The target was a CYTH domain-containing protein from Vagococcus.

Target sequence: MPEQIEIEFKNLLSENEYHELFNAFKMEEIAPIVQENIYLDTPDFQLKKHHAALRVRVKANNNGEITLKTPLPQGLLETNIPLTPSEVISFMETHVLPIKDELETKLTALDISQPDVHVFASLKTKRLEKKLSSDILLVLDESWYHGQHDYELEVEASSYDSGKQFFESLLQNHHIQTRPTPNKIQRAMNAT

Starting minibinder sequence: MLLEAYGGIVIAEDGDDIYIGFNATDDQVRELLPLLREFAREVASDDYDVHIRISNTADDAPLYFPTDGNVRIHIRIRRRPRQ

Predicted structure:
Amino acid sequence: MPEQIEIEFKNLLSENEYHELFNAFKMEEIAPIVQENIYLDTPDFQLKKHHAALRVRVKANNNGEITLKTPLPQGLLETNIPLTPSEVISFMETHVLPIKDELETKLTALDISQPDVHVFASLKTKRLEKKLSSDILLVLDESWYHGQHDYELEVEASSYDSGKQFFESLLQNHHIQTRPTPNKIQRAMNAT
Amino acid sequence: MLLEAYGGIVIAEDGDDIYIGFNATDDQVRELLPLLREFAREVASDDYDVHIRISNTADDAPLYFPTDGNVRIHIRIRRRPRQ
């Protein structure tokens, strides 16, 4: 659908709070969604200055791709370049992107040489999602970024009042303190 | 990127995306939600995606504005690629 309205409530969790919710909602039955996003730019952030972004996303079984987003006069061009499993393994060990002709061409159009881009942030997530009703989706996230490890609760709802009531009752029933949640990319950048 | 603020509403452009963000109380969310649904339907088209997020956190768009509210409303209008 070209229109989407999302209602969500988030809270950072301590490790003990995460495990309490994990057990209470029997999240061991849920297959986790694991992915790692590795963000690259030049040391002076030339991609960001051009309103562009470069990342490598890695999923299970060394399934990976390069994504370059570049602006156009009328829109956003997303260039997706698949990586072989051996290329993913090598990239994750070295943080050096394999040479890809299409990527090099697009970076050169921005006056950026591919060897000048370096990893500046990464974010690994392990997400457990459980639909509790037609209205409520419970999400438990565990995240890793440079020297940091945190846990997050998210409640997504189709109704504002029922979602808010569920979220507040959940915190109260499990004695979880309200903790503001900074956005994920900001947390990853602050850790590097 | 262009960032402007008008009486607690922040409007930003980032490429072809337009972001509108502001804070709302619970009562204001209840009043606005039907209007936001209508706005999204009226603006969304084959050429545009409209995403509205109602959240108790600053979400993934840190360039909006520094806000101190109970709930944040973020609207993203994104031009769809043709074809």

All structures and binding outcomes described here were computed predictions, not measurements.

Round 1 introduced I9->Y + I54->L into the starting binder, the initial baseline, and predicted affinity was lower. In the binder's first strand, position 9 made no steady target contact with either side chain. In its third strand, L54 kept the backbone hydrogen bonds to target E6 and E8 and still rested against I7, but lost isoleucine's contact with Y160. The binder shifted, and its helix residue D26 no longer nestled against target Y160 and K164. Poorer packing around Y160 may have been responsible, although the two substitutions were not tested separately. Neither was kept.

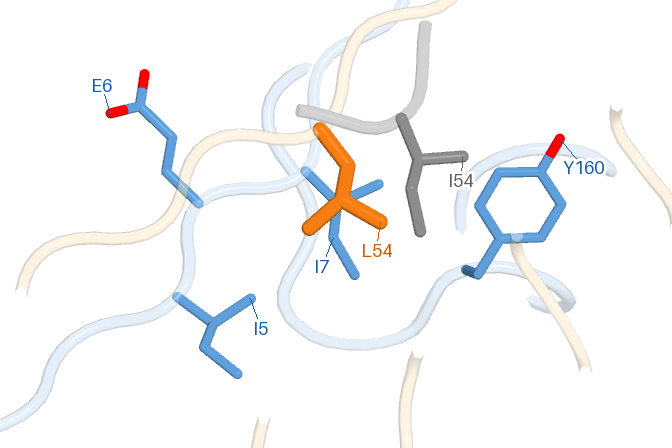
I54->L is shown with target I5, E6, I7 and Y160, with the old side chain in gray, the new one in orange and target residues in blue. In every panel, a dashed line is a polar contact in that particular model; the text goes by what most predictions agree on, which may be fewer bonds.

With I11->Y + A58->N, the design in round 2 was predicted to bind worse. Neither original residue had steadily touched the target. In a shifted pose, Y11 in the first strand lay against target G75 and L76, while loop residue N58 grazed target N183. These added contacts did not explain the decline, and the baseline stood.

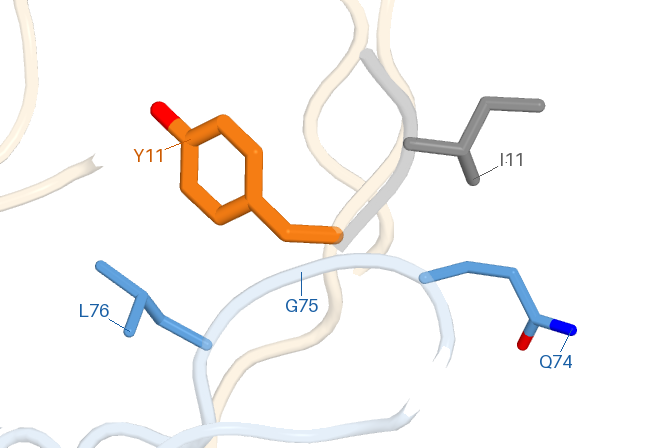
I11->Y is shown near target Q74, G75 and L76, with the old binder laid onto the new pose.

Round 3 tested R72->Y, which was predicted to improve binding. Neither arginine nor tyrosine at this fourth-strand position made steady contact with the target, so the effect was probably indirect. The pose changed, bringing binder D16 against target L77 and into a salt bridge with K106, though also close to the like charge of E102. Y72 became part of the baseline.

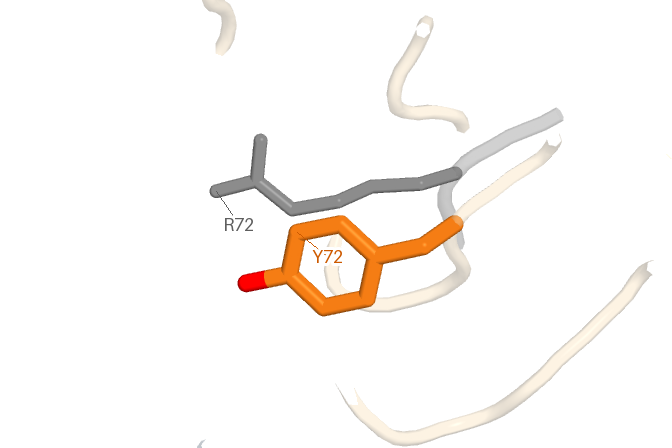
R72->Y is shown with the old binder laid onto the new pose and no target residue near enough to draw.

Round 4 made D16->V + H51->F, giving a design expected to be a much stronger binder. Valine, in the second strand, gave up the aspartate's contact with target L77 and its salt bridge to K106, but also removed the negative charge near E102. In the third strand, F51 lay against target Q4 and E6 as histidine had, without the hydrogen bond to E6.

The binder also settled into a new pose. Its D17 and Y19 lost their backbone hydrogen bonds to target E78 and L76, and the first strand took over: I9 bonded to the backbone of target L76, and V10 fitted against L76 and E78. This exchange of strands plausibly underlay the gain, but neither substitution alone could be credited. Both were carried forward.

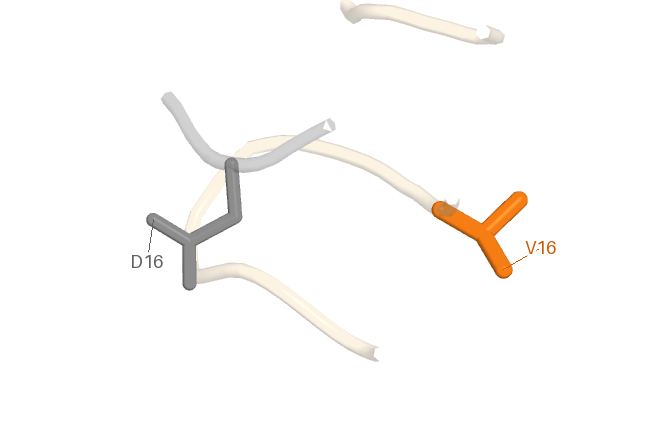
D16->V is shown with the old binder superimposed on the new pose and no target residue close enough to include.

In round 5, A40->L + T57->A left predicted affinity about the same. On the binder's helix, A40 had touched target E3, whereas the longer leucine reached Q4 and I5. Loop residue A57 retained threonine's contact with target K10 but not with T181, and binder V50 lost its backbone hydrogen bond to target P2. Gains and losses may have cancelled, and the pair was set aside.

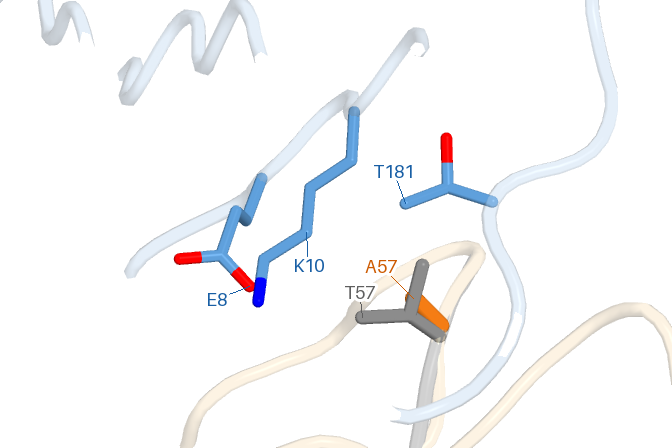
T57->A is shown with target E8, K10 and T181.

I52->W, in round 6, was predicted to impair binding and was dropped. Like isoleucine, tryptophan in the third strand paired with the backbone of target Q4 and E6 and leaned on I5. Elsewhere, binder R37 lost its hydrogen bond to the backbone of target S158, and binder A44 parted from target E3. The large ring may have crowded its surroundings, though its own contacts revealed no clear cause.

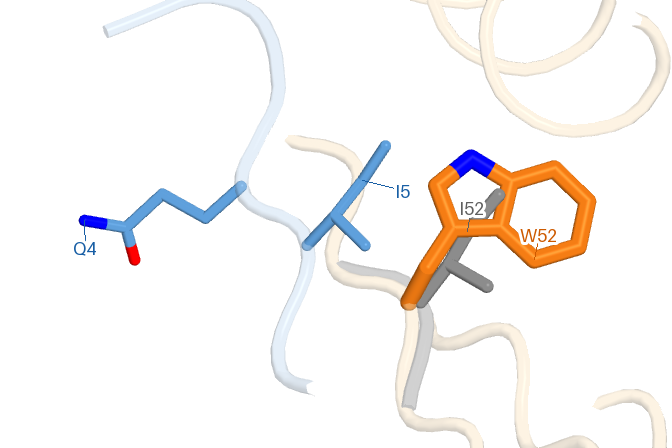
I52->W is shown beside target Q4 and I5.

Round 7 combined I9->A + F51->H, and the design was predicted to bind about as well as the baseline, which was retained. A9 preserved the hydrogen bond to target L76, as a main-chain interaction can despite a smaller side chain. H51 touched target Q4 but no longer E6, which binder R53 now lay against. The tolerated return of histidine hinted that phenylalanine was not essential to the gain in round 4, although the accompanying substitution left this uncertain.

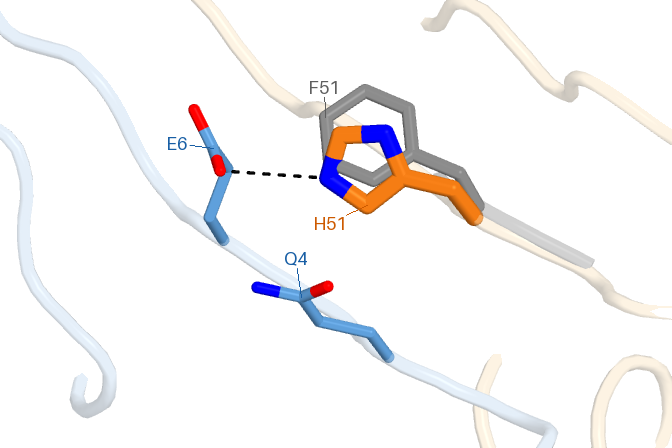
F51->H is shown with target Q4 and E6.

Round 8 tried A40->V, with little effect on predicted affinity. As leucine had, valine traded this helix position's contact with target E3 for Q4 and I5. Binder A44 lost touch with target P2 and E3, and binder R37 lost its bond to target S158. A larger side chain here seemed only to redistribute contacts, so alanine stayed.

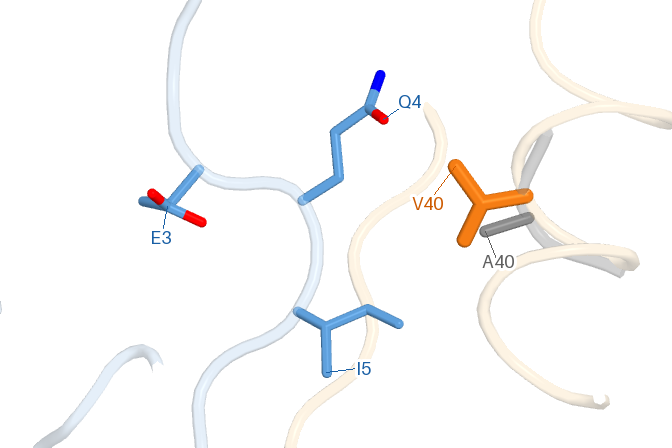
A40->V is shown among target E3, Q4 and I5.

I11->Y returned alone in round 9 and was predicted to leave binding essentially unchanged. In this baseline's pose, both residues touched target L72 and formed backbone hydrogen bonds with L76 and E78. The aromatic ring apparently added little to that strand pairing, and it was not adopted.

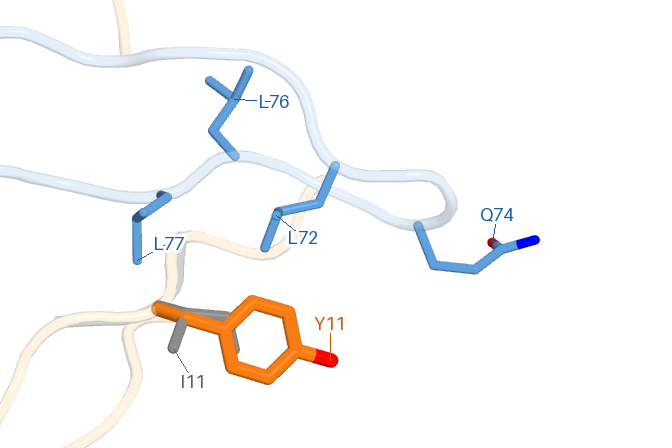
I11->Y is shown with target L72, Q74, L76 and L77.

Round 10 brought D49->I + P62->M, and the result was expected to be neither a stronger nor a weaker binder. In the third strand, D49 had only brushed target M1 and P2, and isoleucine brushed P2 alone. Loop residue P62 had been in marginal contact with target K69 and L76, while methionine found no steady partner. Both positions appeared peripheral, and the baseline remained.

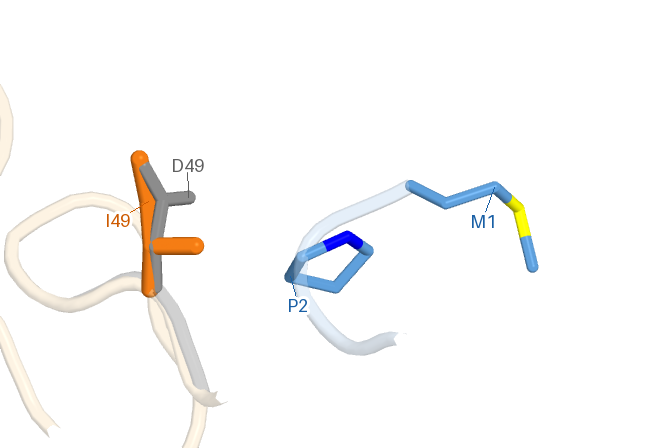
D49->I is shown near target M1 and P2.

Predicted affinity hardly moved with R80->E in round 11. The arginine, in a binder loop, had rested against target P2, whereas glutamate made no lasting contact. Tolerance of a charge reversal suggested that this contact contributed little. The substitution was not kept.

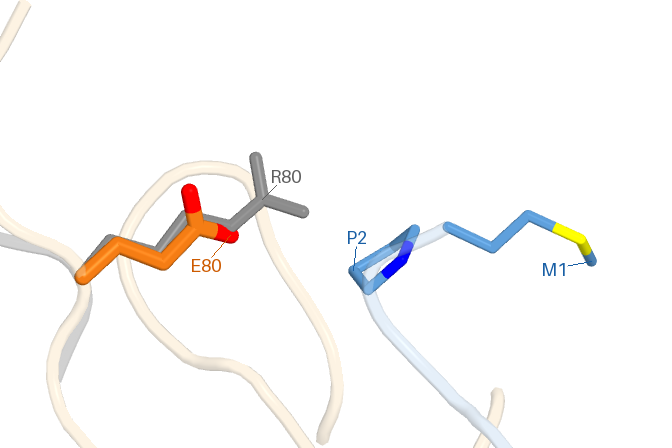
R80->E is shown with target M1 and P2.

Round 12 examined A58->R, yielding what was expected to be a weaker binder. Alanine in this loop had made a backbone hydrogen bond to target N183, but arginine merely skimmed N183 and Q186. Binder R30 and Y64 also lost their packing against target Y160 and M189, respectively. The loop may need a small residue to approach closely, an idea consistent with the asparagine in round 2, although that had come with another substitution and in another pose. A58 was retained.

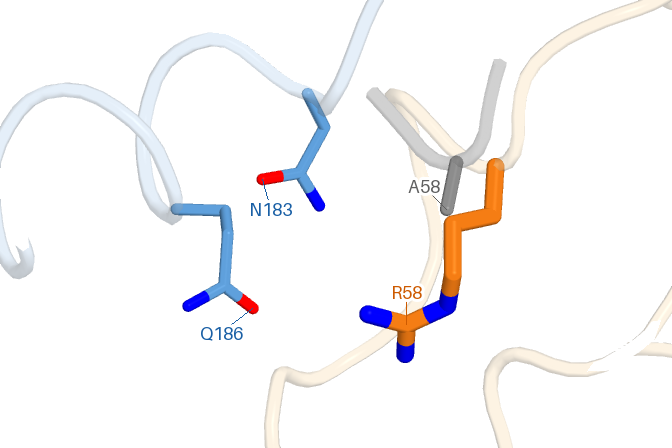
A58->R is shown beside target N183 and Q186.

In round 13, V50->A made predicted affinity far lower. Valine in the third strand had hydrogen-bonded to the backbone of target P2 and Q4, while alanine scarcely reached Q4. The pose shifted: binder I9 and V10 let go of target L76, and binder G15 and D17 paired with the backbone of target N80 and E78. Alanine has the same backbone groups as valine, so the likely explanation was that the beta-branched side chain had helped hold the strand in position to pair. The substitution was rejected.

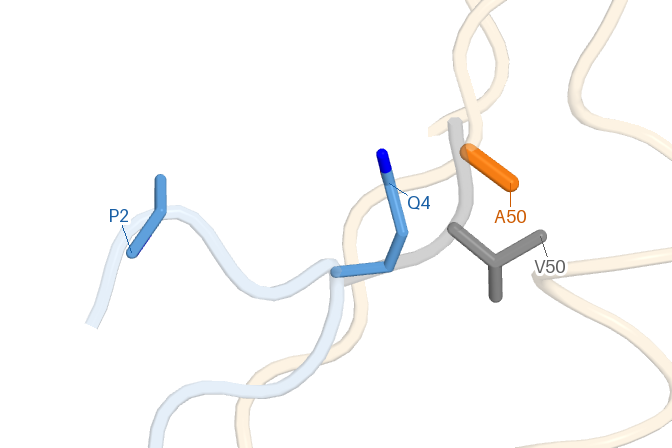
V50->A is shown with target P2 and Q4.

With I52->T, the design in round 14 was predicted to bind much like the baseline. Threonine maintained the backbone bonds to target Q4 and E6 and the contact with I5. It is beta-branched like isoleucine but more polar, so comparison with tryptophan suggested that compact shape mattered more here than hydrophobicity. I52 stayed.

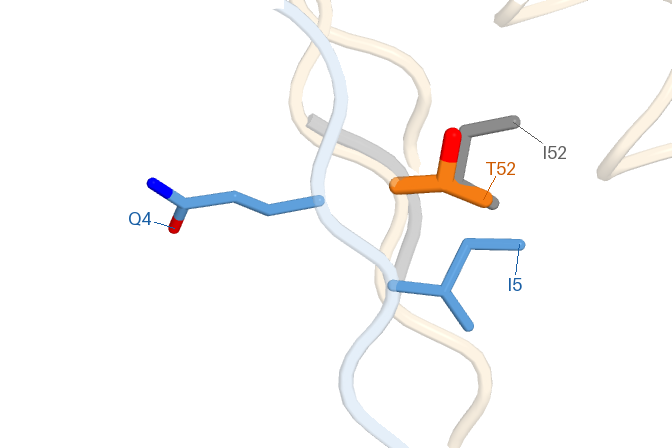
I52->T is shown next to target Q4 and I5.

Round 15 tested R53->Q, and predicted affinity was similar. The third-strand arginine had formed salt bridges with target E6 and E8, which neutral glutamine touched only lightly. Those bridges may have offered little net benefit, as is common when charged groups can interact with water instead. The baseline was left unchanged.

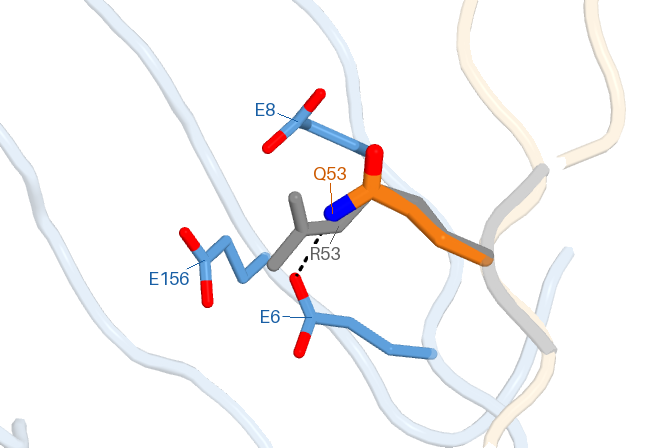
R53->Q is shown with target E6, E8 and E156.

The best design overall was the baseline established in round 4. It carried D16->V + H51->F + R72->Y and was expected to be a much stronger binder than the starting design.

Final sequence: MLLEAYGGIVIAEDGVDIYIGFNATDDQVRELLPLLREFAREVASDDYDVFIRISNTADDAPLYFPTDGNVYIHIRIRRRPRQ

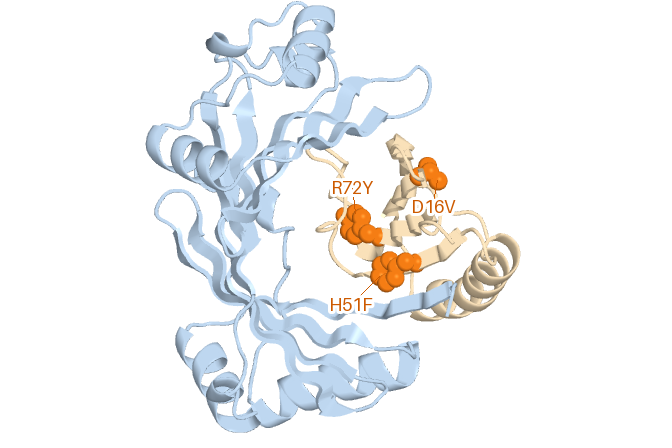
The whole final complex is shown with the target in pale blue, the binder in pale orange and the side chains that differ from the start as orange spheres.

Taken together, the predictions favored a binder that paired its backbone with two stretches of the target: binder positions 50, 52 and 54 along target P2 to E8, and positions 9 and 11 along target L76 to E78. Around this framework, binder helix residues D26, V29, R30 and L33 gathered against target Y160, with D26 and R30 forming salt bridges to target K164 and D161. The binder loop spanning positions 56 to 64 engaged target K10, N183, K184 and nearby hydrophobic residues.

The favored side chains were valine at binder position 50, a compact branched residue at 52, a small one at 58 and, less certainly, isoleucine at 54. Tyrosine at 72 and the combination of valine at 16 with phenylalanine at 51 were also favored, apparently through their effects on the pose. The substitutions tried at 40, 49, 53, 57, 62 and 80 made little predicted difference. The predictions argued against tryptophan at 52, arginine at 58 and, most of all, alanine at 50.